# Fitting a nanobody to a HEAT repeat protein

How does a binder grip a surface that is both greasy and charged? This site, on a HEAT repeat domain-containing protein from an unclassified Streptomyces, sets helices bearing tryptophans and arginines beside loops rich in acids and glycines. A partner has to cover the rings while satisfying the polar groups around them.

Target sequence: MRDGDLLPEITRALLSLAEAPDADVRGEAAAALAGSPDRTPAVADALAVLLGEDNQLVRLEAAYGLALRDDPRTAEAIERVGPLGDGFEHDPRVDGLWRWRWRNGNSPGE

Starting nanobody: DVQLQESGGGLVQAGGSLRLSCAASGSISRFPLLGWWRQAPGKEREFVARIILRPDTELADSVKGRFTISIDSAENTLALQMNRLKPEDTAVYYCFAESLSSYWGQGTQVTVSS

Modelled complex:
Amino acid sequence: MRDGDLLPEITRALLSLAEAPDADVRGEAAAALAGSPDRTPAVADALAVLLGEDNQLVRLEAAYGLALRDDPRTAEAIERVGPLGDGFEHDPRVDGLWRWRWRNGNSPGE
Amino acid sequence: DVQLQESGGGLVQAGGSLRLSCAASGSISRFPLLGWWRQAPGKEREFVARIILRPDTELADSVKGRFTISIDSAENTLALQMNRLKPEDTAVYYCFAESLSSYWGQGTQVTVSS
């Protein structure tokens, strides 16, 4: 019997927390899922659902997680984040999303 | 949300200089891309200059050596220094800022007389 790989168990727990009734818990799950090494479709699908969160920072995390996975929903995800205010100077998530869109030919500033 | 306002346009003789400025509501430092586009009568809007994820600067071939793009962080403005102006530089100049959303200024007229 192999000692278990804990990543599937961790992913299952995070996916459950992403559906929790408390929005703060869902937001923490979003950040953990976005940064997870788990590249399975289940994680990408959960990140896509989290694009519906009222908290813009949670939507930003979800969009960034999709971009790290090169997920085809990333262009739509960027639109769902919405306009960002001050406080995002050199933010790696914003820069990463902008670079993803630039490289995929969808940037208006090209 | 974000508002961009150009200034510094006007009428100038060929060979002269102008400096355009673009003021933003809120910090311009949050935009991975800042730039200038222009549109002459009867033509499509065309790229002039942009700064990408500072300090990477790109200029259209037609303005290289004559125009310089810069950011004044203290004034929170994007600037376009235009030297050795030619009649073909006549156009409305638009400030542009892009992060996850895109924003255009209202434009400022530059007219270069012979």

Every structure and binding outcome here is a computational prediction, and none comes from an assay. Numbering runs sequentially along each chain, without an antibody scheme. Each step changes the baseline, the best binder so far.

## 1. L53E

Q: Which way does predicted binding move with L53E?

A: It stays about flat. Leu53, in the binder's CDR2, lies against the target's Trp98 and Arg99. Glutamate keeps the tryptophan contact and forms a salt bridge with the arginine, perhaps just repaying the cost of pulling a charge from water. The baseline stays.

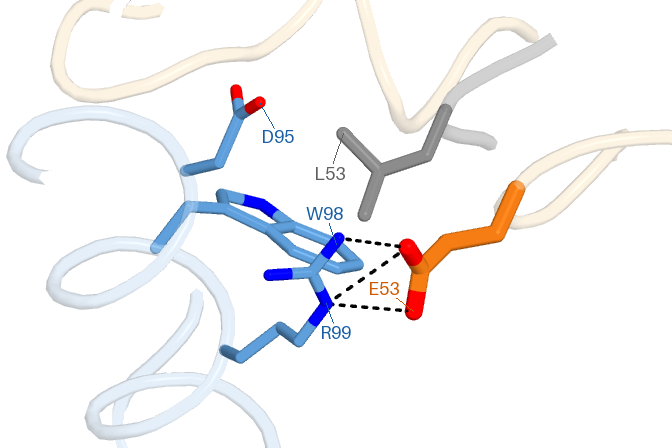
L53E near the target's Asp95, Trp98 and Arg99, with the old side chain gray, the new one orange and target residues blue. The close-ups each come from a single predicted structure, whose polar contacts are dashed; the text follows the consensus of the predictions, so the two can differ.

## 2. I52F + L53M

Q: Might I52F + L53M be expected to bind more poorly?

A: Yes, much more poorly. In CDR2, Phe52 meets the target's Trp98 and Trp102 as isoleucine did, but Met53 loses leucine's hold on Trp98 and Arg99. The larger ring may unsettle the loop, though either change could be responsible.

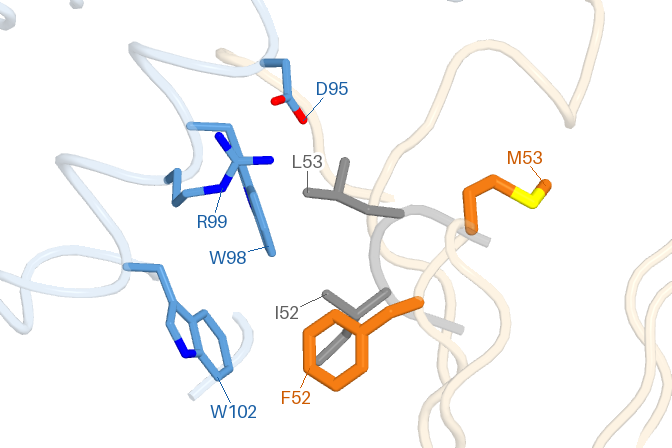
I52F + L53M near the target's Trp98, Arg99 and Trp102.

## 3. L53F + E98V + L100P

Q: Is complex formation predicted to be favoured or disfavoured by L53F + E98V + L100P?

A: Disfavoured. In the baseline's CDR3, Glu98 hydrogen-bonds to the target's Trp98, Ser107 and Gly109 backbone, while Leu100 nestles among its Ile78, Val81, Leu84 and Leu97. The variant docks elsewhere, with Phe53 against the target's Leu7, Ile10 and Leu14, Val98 on its Leu17, and Pro100 hardly engaged. Removing polar and hydrophobic anchors together plausibly costs the original site.

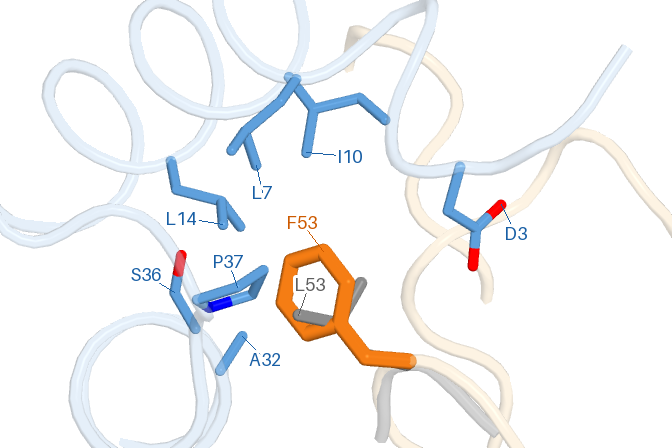
L53F near the target's Leu7, Ile10 and Leu14, with the old binder laid onto the variant's pose.

## 4. E98R

Q: Where should E98R rank against the baseline in predicted binding?

A: Far below it, with no reliable docking arrangement. The binder's Glu98 accepts hydrogen bonds from the target's Trp98, Ser107 and Gly109. Arginine is a longer, positively charged donor, so it probably cannot serve those partners.

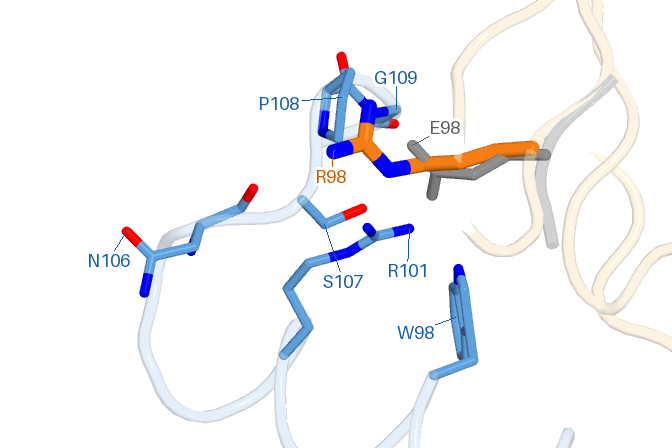
E98R laid onto the baseline pose, near the target's Trp98, Arg101, Ser107 and Gly109.

## 5. R54Y

Q: Is R54Y likely to gain or lose affinity?

A: It is likely to gain. Neither arginine nor tyrosine at this CDR2 position holds a steady target contact, though the binder's neighbouring Leu53 now reaches the target's Asp95. The contacts explain little, and the effect may be indirect. R54Y joins the baseline.

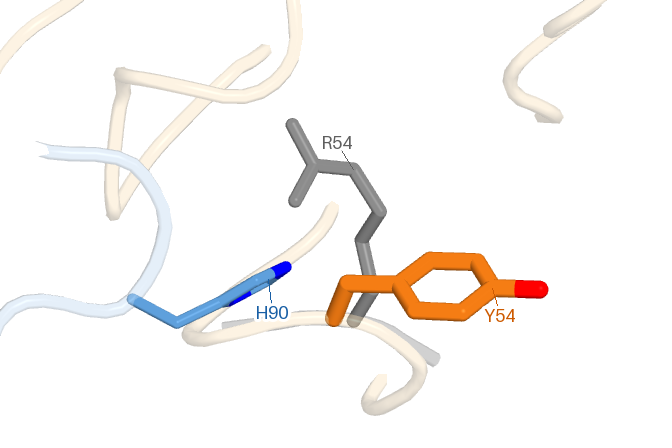
R54Y with the target's His90.

## 6. S27A + L33F + S101A

Q: Does S27A + L33F + S101A make the modelled binder stickier?

A: No, far less sticky, and its position becomes uncertain. In CDR1, Ser27 hydrogen-bonds to the target's Glu89 and Asp86, and Leu33 fits against its Trp98, Trp102 and Gly109. The binder's Ser101, in CDR3, only grazes the target. A lost hydroxyl or a crowding ring could each be to blame.

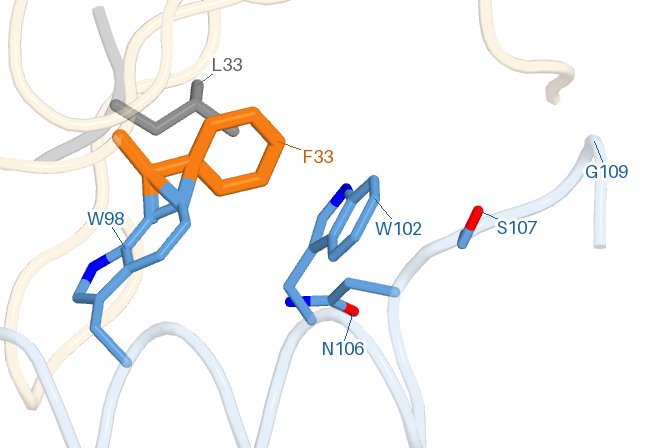
L33F near the target's Trp98, Trp102 and Gly109.

## 7. S29K + L53V + E98Q

Q: Which way does predicted binding move with S29K + L53V + E98Q?

A: Sharply downward, leaving no trustworthy pose. The binder's Ser29, in CDR1, only skims the target's Glu89 and His90, while its Leu53 rests on the target's Asp95 and Trp98. Glutamine keeps the shape of the binder's Glu98 without the charge, which may weaken its hydrogen bonds, but the other changes cloud that reading.

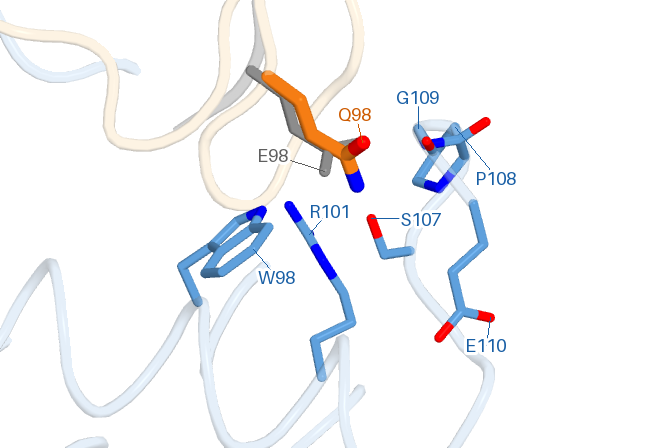
E98Q laid onto the baseline pose, near the target's Trp98, Ser107 and Gly109.

## 8. S29N + S99D

Q: Might S29N + S99D be expected to bind more poorly?

A: No, it should bind better. Like the serines before them, Asn29 brushes the target's Glu89 and His90, and Asp99 in CDR3 bonds through its backbone to the target's Arg101. The binder's Leu100 gains the target's Val94, and its Arg30 bonds to the target's Leu84 backbone, while links to the target's Asp86 lapse. An acid near arginine may help, but neither change is tested alone. Both enter the baseline.

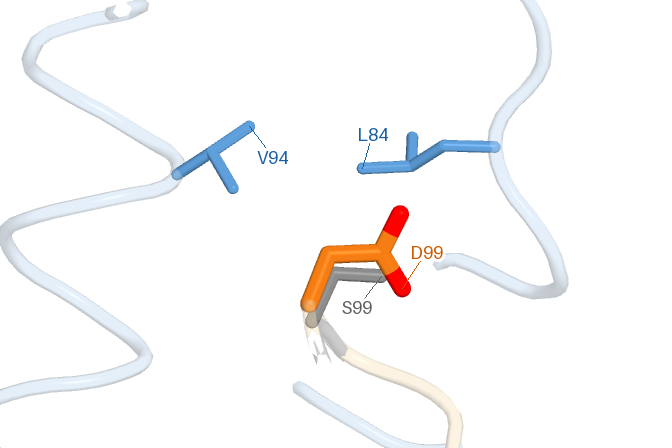
S99D with the target's Leu84 and Val94.

## 9. N29Y + E98W

Q: Is complex formation predicted to be favoured or disfavoured by N29Y + E98W?

A: Strongly disfavoured, and no dependable pose emerges. Tyrosine adds bulk at the binder's lightly engaged Asn29. Tryptophan removes the carboxylate of its Glu98, which in this baseline also forms a salt bridge with the target's Arg101. That loss is the likelier cause.

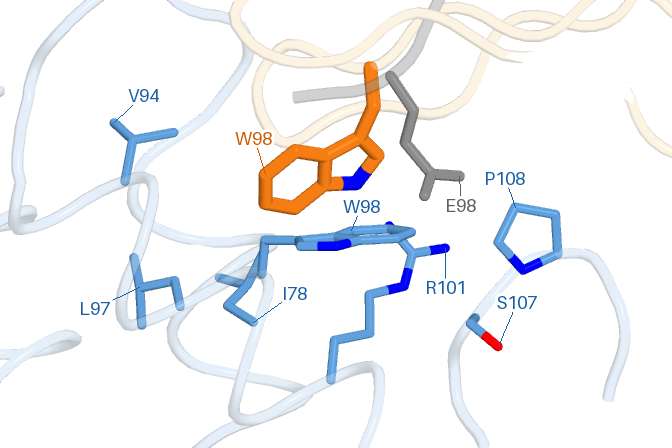
E98W near the target's Trp98, Arg101 and Ser107.

## 10. S27L + R50Q + E98M

Q: Where should S27L + R50Q + E98M rank in predicted binding?

A: Far below the baseline, with its placement unresolved. The binder's Ser27 touches the target's Glu89, and its Arg50, in CDR2, meets the target's Trp102 and Gly109 backbone. Methionine cannot reproduce the polar network of the binder's Glu98, which may be explanation enough, though the other changes could contribute.

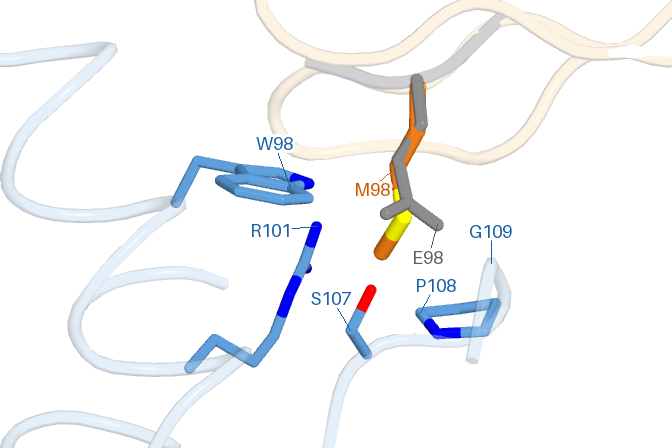
E98M laid onto the baseline pose, near the target's Trp98, Arg101 and Gly109.

## 11. L33N

Q: Is L33N likely to gain or lose affinity?

A: Probably neither. Asn33 keeps leucine's contact with the target's Trp98 but gives up Trp102 and Gly109, while the binder's Asn29 settles against the target's Glu89. Leucine's extra reach seems dispensable. The baseline is unchanged.

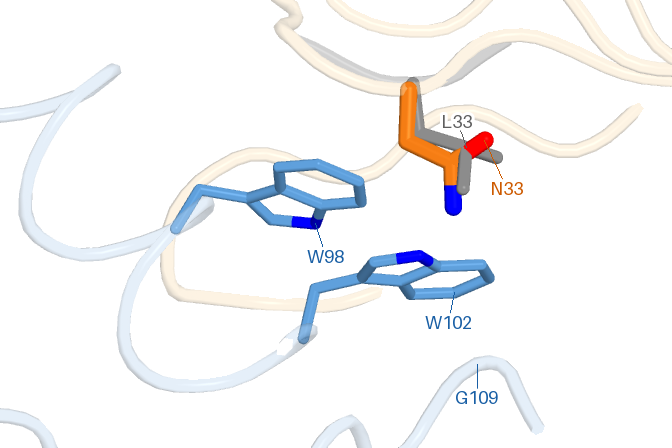
L33N near the target's Trp98, Trp102 and Gly109.

## 12. L33N + I52D + S102K

Q: Does L33N + I52D + S102K make the modelled binder stickier?

A: No, less sticky. Asn33 again keeps only the target's Trp98. Asp52 largely abandons the target tryptophans that isoleucine covered, and the binder's Glu98 loses its bond to the target's Ser107. Lys102 in CDR3 gains a hydrogen bond to the target's Glu110 backbone. Since L33N alone is neutral, suspicion falls on the other changes, especially the acid placed against aromatic rings.

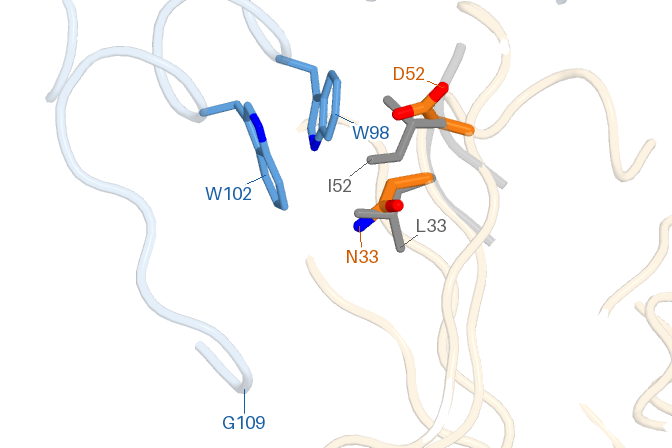
L33N + I52D near the target's Trp98, Trp102 and Gly109.

## 13. N29G

Q: Which way does predicted binding move with N29G?

A: Downward. Asparagine lightly touches the target's Glu89 and His90, whereas glycine grazes only His90, and the binder's Ser27 also loses the target's Glu89. Glycine's flexibility may loosen CDR1.

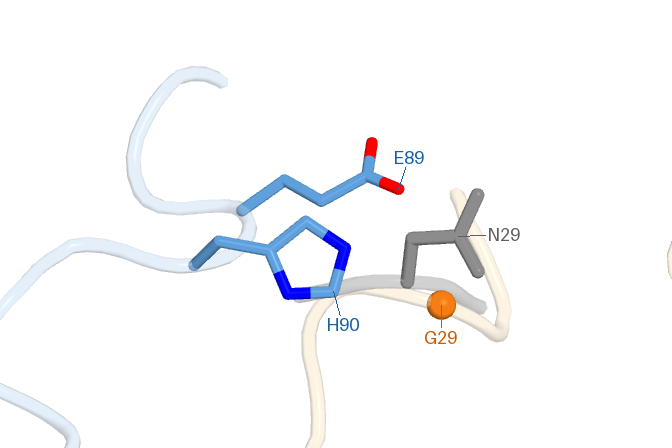
N29G near the target's Glu89 and His90.

## 14. P32H + Y103V

Q: Might P32H + Y103V be expected to bind more poorly?

A: Yes, by a wide margin. In CDR1, His32 keeps proline's contact with the target's Trp98, adds its Val94 and hydrogen-bonds to its Asp95. In CDR3, Val103 loses tyrosine's faint touch on the target's Pro83 and Leu84. The added contacts do not explain the drop, and either original residue may be supporting its loop's shape.

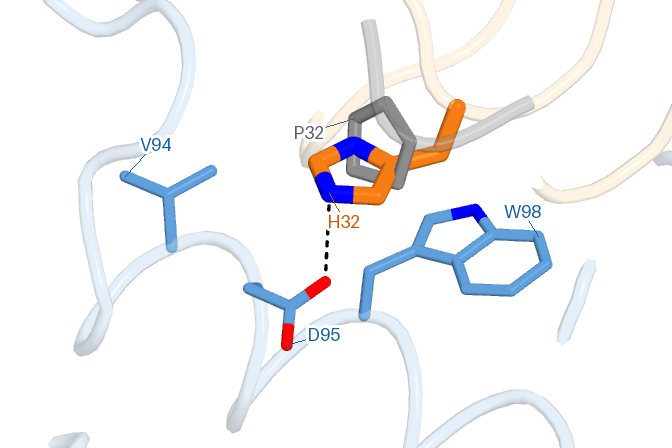
P32H near the target's Val94, Asp95 and Trp98.

## 15. S27P

Q: Is complex formation predicted to be favoured or disfavoured by S27P?

A: Strongly disfavoured. Serine rests against the target's Glu89, which proline scarcely reaches, and the binder's Leu53 slips off the target's Asp95. These losses look small for such a fall. Proline restricts the backbone and removes its NH, so it may distort CDR1.

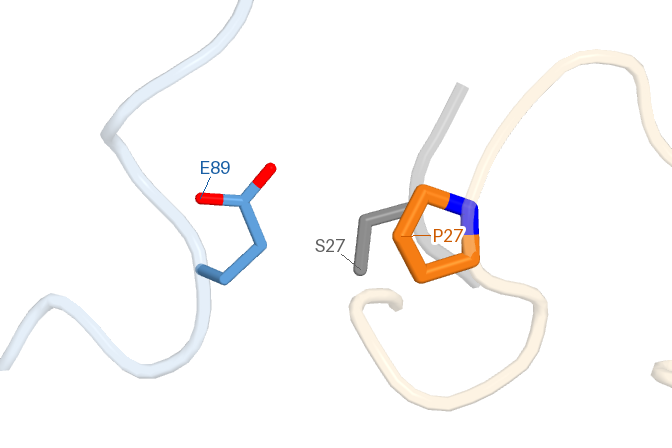
S27P beside the target's Glu89.

## 16. G26D + R30K + L33N

Q: Where should G26D + R30K + L33N rank in predicted binding?

A: Above the baseline. Lys30 keeps arginine's hydrogen bond to the target's Leu84 backbone, adds one to its Gly85 and lies against its Phe88. Asp26 makes firmer contact with the target's Asp86 than glycine did, despite their like charges, and Asn33 retains the target's Trp98.

The binder's Ser27 and Asn29 gain backbone hydrogen bonds with the target's Asp86 and His90, respectively. A better-seated CDR1 seems to outweigh contacts lost at the target's Gly109 and Arg101, though no single change can claim the gain. All three join the baseline.

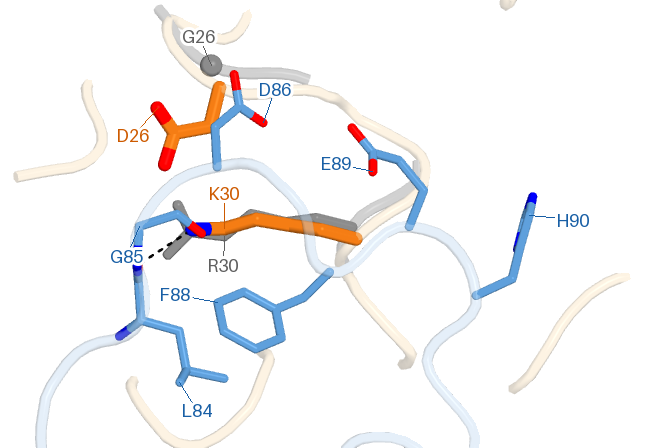
R30K and G26D near the target's Leu84, Gly85, Asp86 and Phe88.

## 17. K30R + I52D + Y54R

Q: Is K30R + I52D + Y54R likely to gain or lose affinity?

A: It is likely to lose a great deal. Arg30 drops lysine's bonds to the target backbone. Asp52 trades the target's Trp98 and Trp102 for a salt bridge with its Arg99. Arg54 pairs with the target's Asp95 but also sits near that positive Arg99. The new ion pairs apparently cannot replace the lost packing and hydrogen bonds.

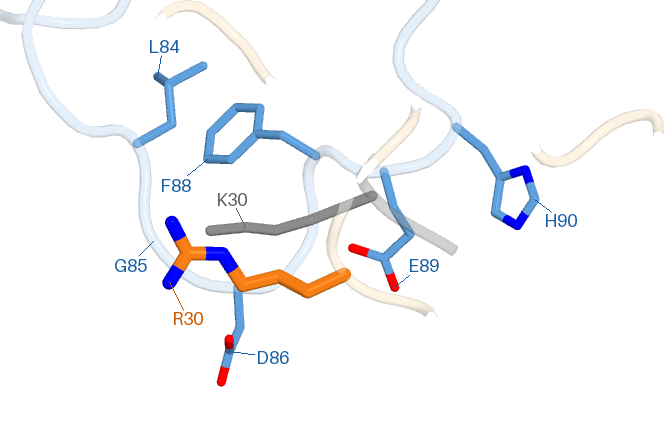
K30R near the target's Leu84, Gly85, Asp86 and Glu89.

## 18. N33Y + D99I

Q: Does N33Y + D99I make the modelled binder stickier?

A: No, far less sticky, with no credible pose. Tyrosine may crowd the target's Trp98 where Asn33 fits. Isoleucine removes the charge of the binder's Asp99, whose backbone bonds to the target's Arg101. Their effects cannot be separated.

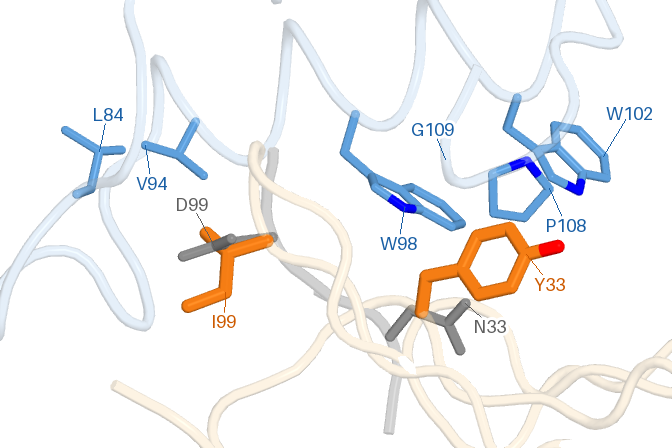
D99I and N33Y with the target's Val94, Trp98 and Trp102.

## What this target wants

The best design comes from step 16 and carries G26D + S29N + R30K + L33N + R54Y + S99D. It is predicted to bind far better than the starting nanobody, through a confidently modelled interface.

Final sequence: DVQLQESGGGLVQAGGSLRLSCAASDSINKFPNLGWWRQAPGKEREFVARIILYPDTELADSVKGRFTISIDSAENTLALQMNRLKPEDTAVYYCFAEDLSSYWGQGTQVTVSS

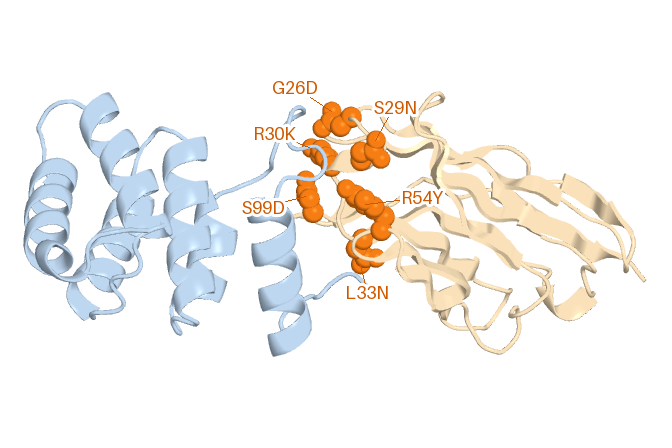
The final complex, with the target pale blue, the binder pale orange and side chains that differ from the start as orange spheres.

In CDR3, the predictions favour glutamate at binder position 98, bonding to the target's Trp98, Ser107 and Gly109. Every variant replacing it fares worse, although only arginine is tried alone. Beside it, the binder's Asp99 and Leu100 hold the target's Arg101 through their backbones, and the leucine fills a hydrophobic patch.

In CDR2, they favour Ile52 over the target's tryptophans, with Arg50 reaching the target's Trp102 and Glu110. Binder position 53 accepts leucine or glutamate, and tyrosine is preferred to arginine at 54.

In CDR1, they favour Ser27, Asn29 and Lys30 along the target's acidic loop, with Pro32 and either leucine or asparagine at 33 against the target's Trp98.

The predictions argue against proline at binder position 27 and glycine at 29. Less firmly, because these appear only in combinations, they discourage aromatic rings at 33 and aspartate at 52. A new salt bridge is a poor reason to surrender close packing or backbone hydrogen bonds.